# Binding a polar helical surface on a DUF1569 protein

Charged and polar side chains are comfortable in water, so a binder that covers them must offer replacement hydrogen bonds and complementary charges. That is the problem posed by this largely helical site on a DUF1569 domain-containing protein from Flavobacteriia. The binder is an antibody Fv, numbered sequentially along each chain. All structures and outcomes here are computed predictions, not binding measurements.

Target sequence: MESFFNETTYNELRGRLRTIQPENEPLWGKMNAAQMFKHCQYPLQVALEKEKFSIKPNWLIKVFFKKMMYSPKPFQKNAPTAKAFRMVDDYDFSSEKEKLDQWMQELWYDRDNEKRRPHPVFGHFTKDQWGILQWKHLDHHFRQFGV

Starting Fv: VH: EVQLVESGGGLVQPGGSLRLSCAASGFTFSSSSMNWVRQAPGKGLEWVGEIQLKSENYTTHYAESVKGRFTISRDDSKNSLYLQMNSLKTEDTAVYYCARFNRFVPRGAKPDDLKSPWGQGTTVTVSS VL: DIVMTQTPLSLSVTPGQPASISCKSSQSVEMVSRRSLLNWVLQKPGQSPQRLIYEASKRDSGVPDRFSGSGSGTDFTLKISRVEAEDVGVYYCMQIRKGTTFGQGTKLEIK

Each round makes changes to the parent sequence, meaning the best design so far.

## The heavy-chain loops and their light-chain neighbours

Round 1. What do heavy-chain Ser55Lys and Glu56Tyr do to binding?

Result: Predicted affinity is lower. In the parent's CDR-H2, Glu56 forms a salt bridge with target Arg14, while Ser55 grazes target Glu7 and Asn11. The variant cannot be placed reliably, but removing the arginine's charge partner is a plausible cost.

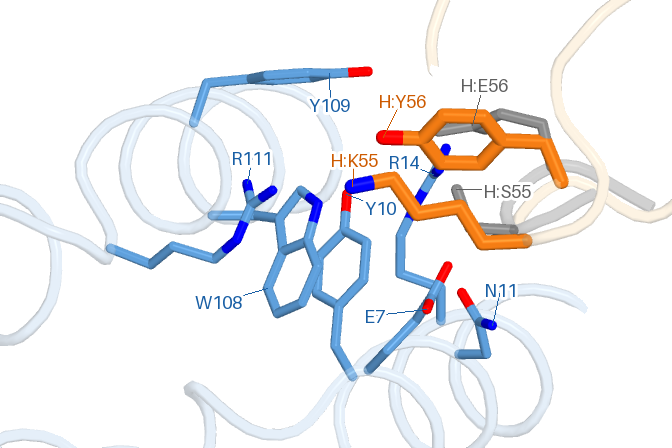
Heavy-chain Ser55Lys and Glu56Tyr are overlaid on the parent's pose near target Glu7 and Arg14, with old side chains gray, new ones orange and target residues blue. Throughout, dashed lines are the polar contacts of just the one model drawn; some don't hold up in repeat predictions, and the text doesn't count them.

Round 2. How does heavy-chain Pro106Tyr fare with light-chain Val32Pro and Arg97Tyr?

Result: The variant is predicted to bind more weakly. Originally, Pro106 rests on target Tyr109, Arg97 pairs with target Glu98, and Val32 lies against target Lys99, Gln102 and Trp103, its backbone hydrogen-bonding to Gln102. Proline lacks a backbone NH and may break that bond, though the new arrangement is uncertain.

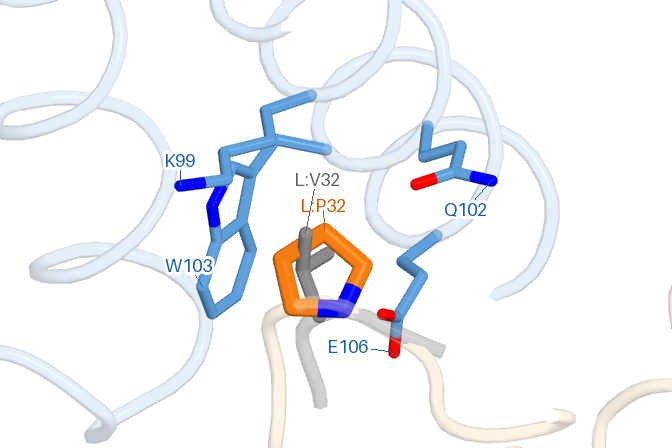
Light-chain Val32Pro is shown beside target Lys99, Gln102 and Trp103.

Round 3. What follows from heavy-chain Ser55Tyr and Asn57Tyr plus light-chain Val32Ile?

Result: The modelled interface deteriorates. Ser55 and Asn57 only brush the target, the latter at Arg18, whereas Val32 is already packed. Three larger side chains might crowd the site, but no dependable pose confirms this.

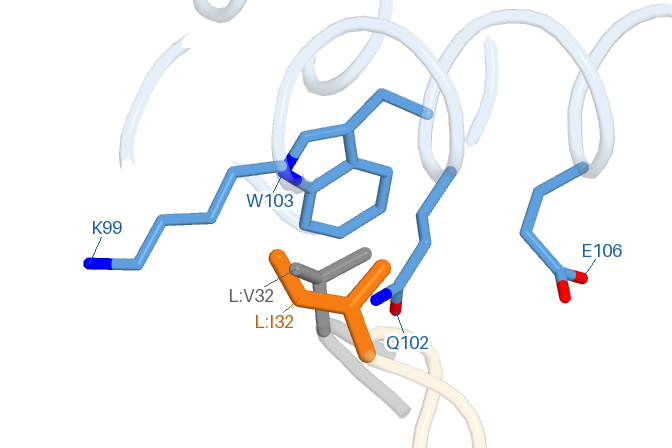
Light-chain Val32Ile appears with target Lys99, Gln102 and Trp103.

Round 4. What about heavy-chain Phe104Met and Arg107Lys in CDR-H3?

Result: The pair is expected to reduce affinity. Phe104 lies across target Gln105, Glu106 and Tyr109, while Arg107 bridges to target Asp110 and touches Asn113. The changes preserve hydrophobicity and charge, suggesting that shape matters, although the new contacts are unresolved.

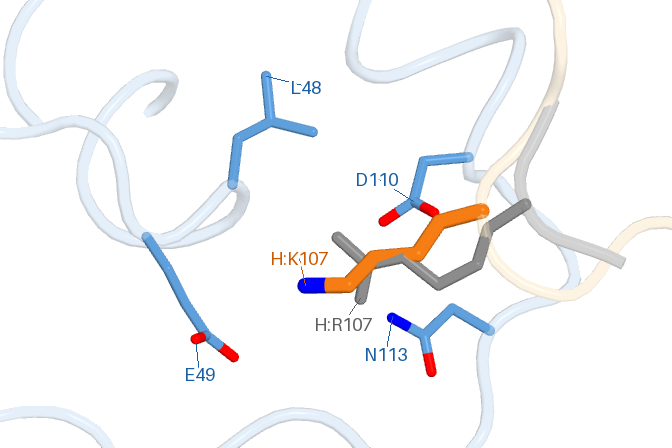
Heavy-chain Arg107Lys is drawn near target Asp110 and Asn113.

Round 5. How do heavy-chain Glu56Ala, Asn57Ser and Phe104Thr compare with the parent?

Result: They are predicted to weaken binding. No trustworthy pose emerges, but the variant lacks both the acid that meets target Arg14 and the ring that covers target Tyr109. Either loss could matter.

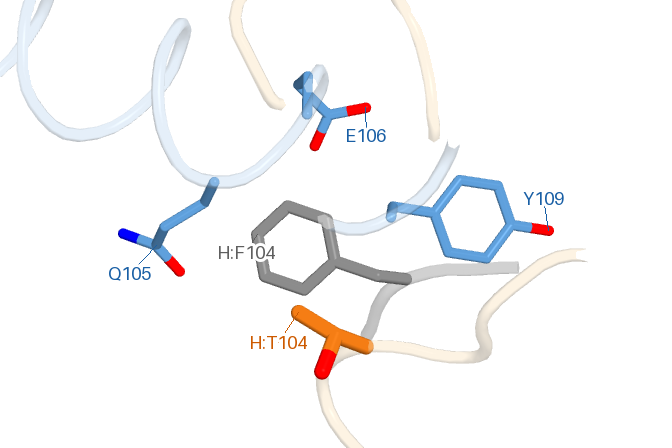
Heavy-chain Phe104Thr is shown with target Gln105, Glu106 and Tyr109.

## CDR-H2 and CDR-L3

Round 6. What happens with heavy-chain Leu53Glu and Glu56Asp plus light-chain Arg97Lys?

Result: Predicted affinity is much higher, and this becomes the parent sequence. Leu53 hardly reaches target Tyr109, whereas Glu53 hydrogen-bonds to it. Asp56 keeps the salt bridge to target Arg14, and heavy-chain Lys54 and Ser55 settle against target Glu7 and Trp108, respectively. Lys97 gives up the bridge to target Glu98. A carboxylate suits a tyrosine hydroxyl, so Glu53 is a likely contributor, though no change is tested alone.

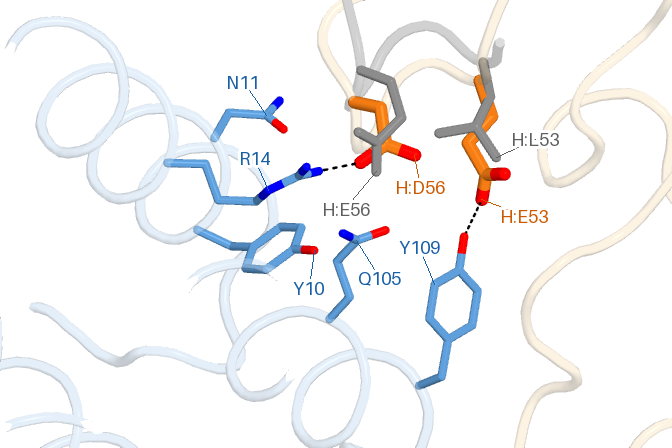
Heavy-chain Leu53Glu and Glu56Asp appear near target Arg14 and Tyr109.

Round 7. What is the effect of heavy-chain Ser55Leu and Asn57Thr?

Result: Predicted affinity is essentially unchanged, so the parent stays. Leu55 keeps serine's packing against target Glu7 and Trp108 but not Tyr10, and heavy-chain Lys54 loses its contact with Glu7. Thr57, like the asparagine, only skims target Arg18. The extra hydrophobic bulk apparently brings no net benefit.

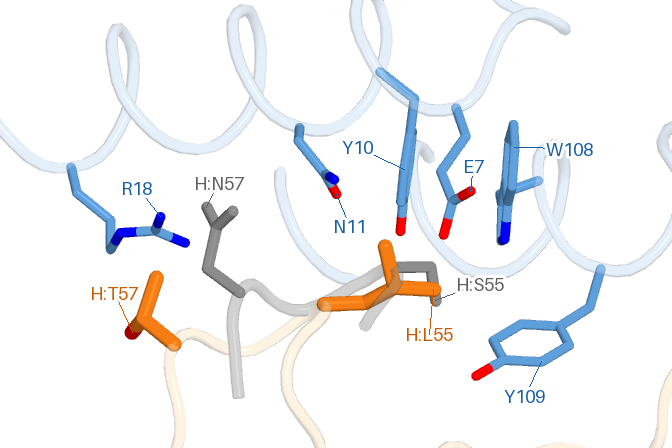
Heavy-chain Ser55Leu and Asn57Thr are drawn with target Glu7, Arg18 and Trp108.

Round 8. How do heavy-chain Asp56Glu and light-chain Lys97Tyr fare?

Result: This variant is predicted to bind more tightly and becomes the parent sequence. One methylene longer than aspartate, Glu56 holds target Arg14 while adding hydrogen bonds to target Tyr10 and Tyr109. Tyr97 hydrogen-bonds to target Glu98 and Gln102, which lysine scarcely touches. Better reach to polar partners may help at either position.

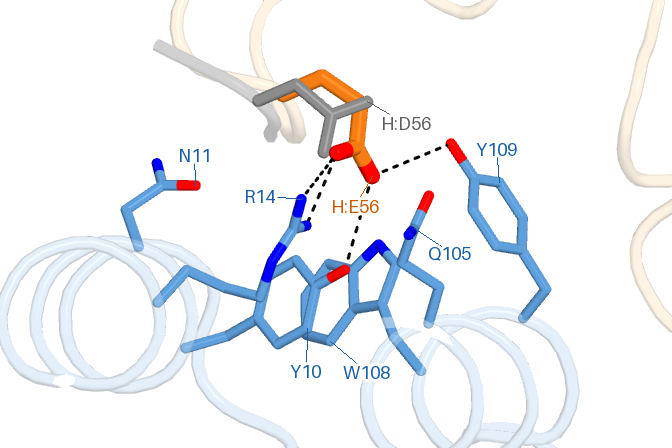
Heavy-chain Asp56Glu is shown among target Tyr10, Arg14 and Tyr109.

## Around target Tyr109 and Gln102

Round 9. What comes of heavy-chain Glu56Ala and Phe104Tyr?

Result: The modelled interface deteriorates. Tyr104 retains the ring's packing and adds a hydrogen bond to target Gln105. Ala56, however, forfeits the bridge to target Arg14 and the bonds to both target tyrosines, which probably outweighs that addition.

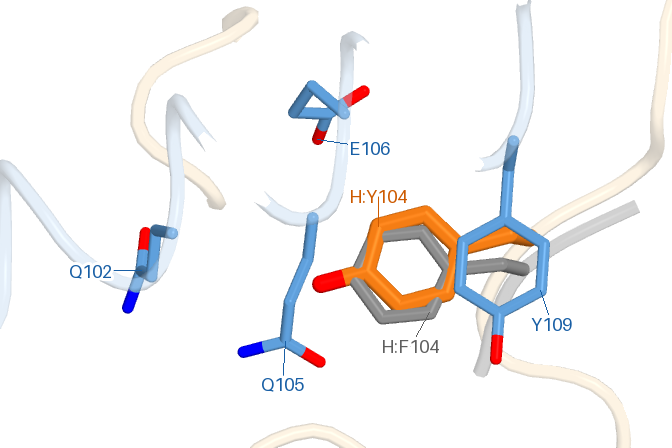
Heavy-chain Phe104Tyr appears beside target Gln105, Glu106 and Tyr109.

Round 10. What do heavy-chain Glu53Ser and light-chain Met31Phe and Val32Pro do together?

Result: Predicted affinity is much lower. The short Ser53 loses the hydrogen bond to target Tyr109. In CDR-L1, Pro32 keeps valine's packing partners but loses the backbone bond to target Gln102. Phe31 touches Gln102, as methionine does, and also target Glu106, apparently without making up for the missing bonds.

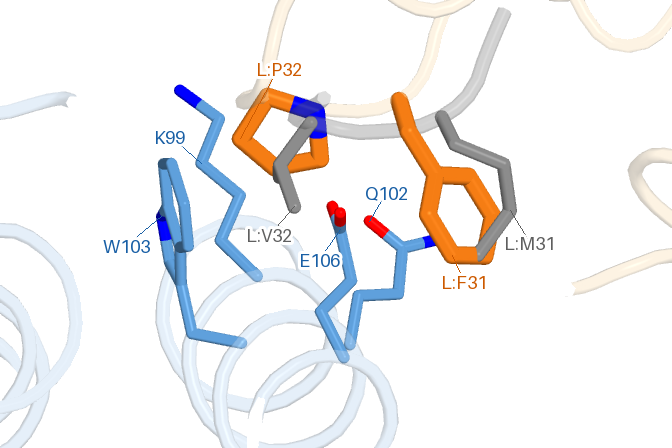
Light-chain Met31Phe and Val32Pro are drawn near target Gln102, Trp103 and Glu106.

Round 11. And heavy-chain Glu53Ser with light-chain Val32Pro, leaving Met31 in place?

Result: These too are predicted to weaken binding greatly, so the drop does not require Phe31. The same hydrogen bonds disappear, along with that from light-chain Tyr97 to target Gln102. Heavy-chain Arg107 trades its contact with target Asn113 for a bridge to target Glu49. The two changes' shares cannot be separated.

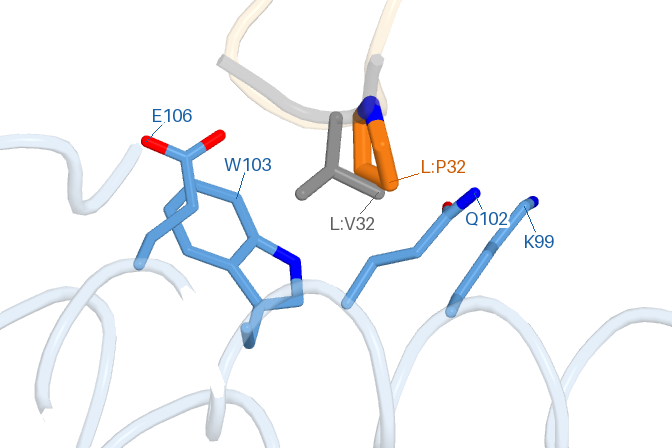
Light-chain Val32Pro is shown with target Lys99, Gln102 and Trp103.

Round 12. How does heavy-chain Glu53Ser fare with light-chain Val32Phe and Tyr97Phe?

Result: The combination is expected to reduce affinity sharply. Ser53 again misses the bond to target Tyr109. Phe32 preserves the backbone bond but shifts its packing from target Trp103 to Glu98. Lacking a hydroxyl, Phe97 loses the bonds to target Glu98 and Gln102. Heavy-chain Arg107 gains target Glu49 as a partner but nears the like-charged target Arg116, another possible cost.

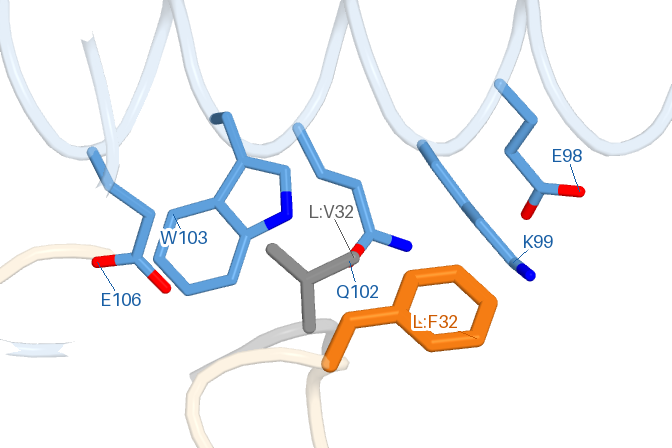
Light-chain Val32Phe appears with target Glu98, Gln102 and Trp103.

## Around target Glu7 and Glu106

Round 13. What follows from heavy-chain Ser55His and Glu56Tyr?

Result: The modelled interface deteriorates markedly. His55 hydrogen-bonds to target Glu7 and Asn11 but gives up serine's packing and hydrogen bond with target Trp108. Tyr56 merely leans on target Arg14, and heavy-chain Glu53 loses its bond to target Tyr109. The larger rings seem to disrupt the loop's polar network.

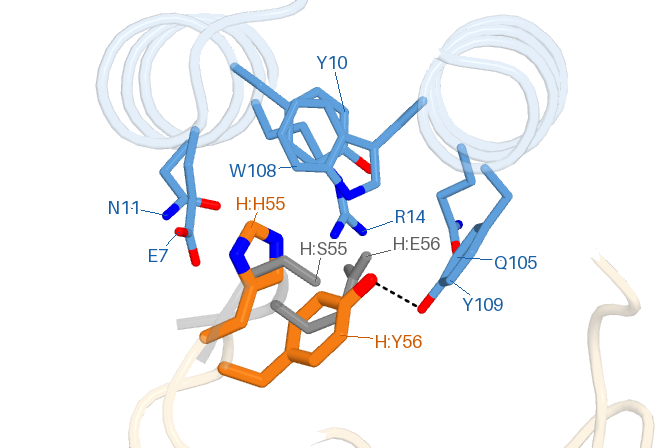
Heavy-chain Ser55His and Glu56Tyr are drawn near target Glu7, Arg14 and Trp108.

Round 14. What about heavy-chain Glu53Met with light-chain Val32Leu and Arg35Lys?

Result: The variant is predicted to bind far more weakly. Methionine cannot reproduce the carboxylate's bond to target Tyr109, leucine branches differently from valine, and lysine may alter Arg35's salt bridge to target Glu106. With the binding geometry undetermined, these explanations remain tentative.

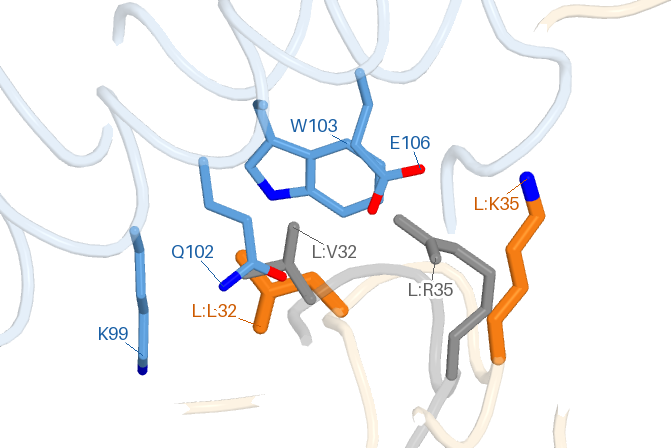
Light-chain Val32Leu and Arg35Lys are shown beside target Gln102, Trp103 and Glu106.

Round 15. How do heavy-chain Lys54Arg and Phe104Val affect binding?

Result: Predicted affinity is far lower. Arg54 adds a salt bridge to target Glu7, but Val104 touches only target Tyr109, losing Gln105 and Glu106. Heavy-chain Arg107 also loses its bridge to target Asp110, suggesting that the broad ring helps seat CDR-H3.

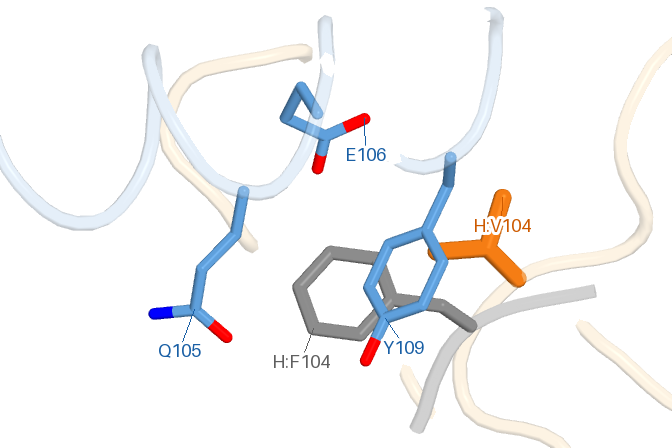
Heavy-chain Phe104Val appears with target Gln105, Glu106 and Tyr109.

## The whole interface

The round 8 design ranks best, carrying heavy-chain Leu53Glu and light-chain Arg97Tyr relative to the start. Its predicted affinity is much higher than the starting Fv's, and its interface is modelled with moderate confidence.

Final Fv: VH: EVQLVESGGGLVQPGGSLRLSCAASGFTFSSSSMNWVRQAPGKGLEWVGEIQEKSENYTTHYAESVKGRFTISRDDSKNSLYLQMNSLKTEDTAVYYCARFNRFVPRGAKPDDLKSPWGQGTTVTVSS VL: DIVMTQTPLSLSVTPGQPASISCKSSQSVEMVSRRSLLNWVLQKPGQSPQRLIYEASKRDSGVPDRFSGSGSGTDFTLKISRVEAEDVGVYYCMQIYKGTTFGQGTKLEIK

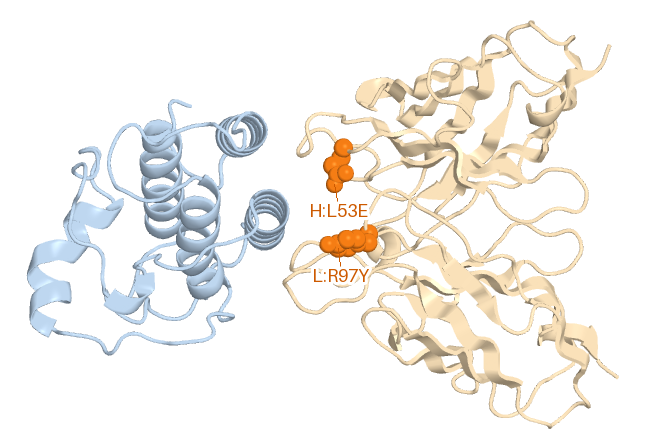
The final complex shows the target in pale blue, the binder in pale orange and side chains differing from the start as orange spheres.

On the heavy chain, the predictions favor glutamate at 53 for target Tyr109, and at 56 for target Arg14, Tyr10 and Tyr109. A small serine at 55 suffices against target Glu7 and Trp108. An aromatic ring at 104 spans target Gln105, Glu106 and Tyr109, while arginine at 107 meets target Asp110.

On the light chain, they favor compact valine at 32, with its backbone bonded to target Gln102, arginine at 35 opposite target Glu106, and tyrosine at 97 for target Glu98 and Gln102.

Because the changes come in groups, these preferences are inferences. The predictions argue against removing the acids at heavy-chain 53 and 56, shrinking heavy-chain 104, or putting proline or a larger side chain at light-chain 32, even when the variant gains a contact elsewhere.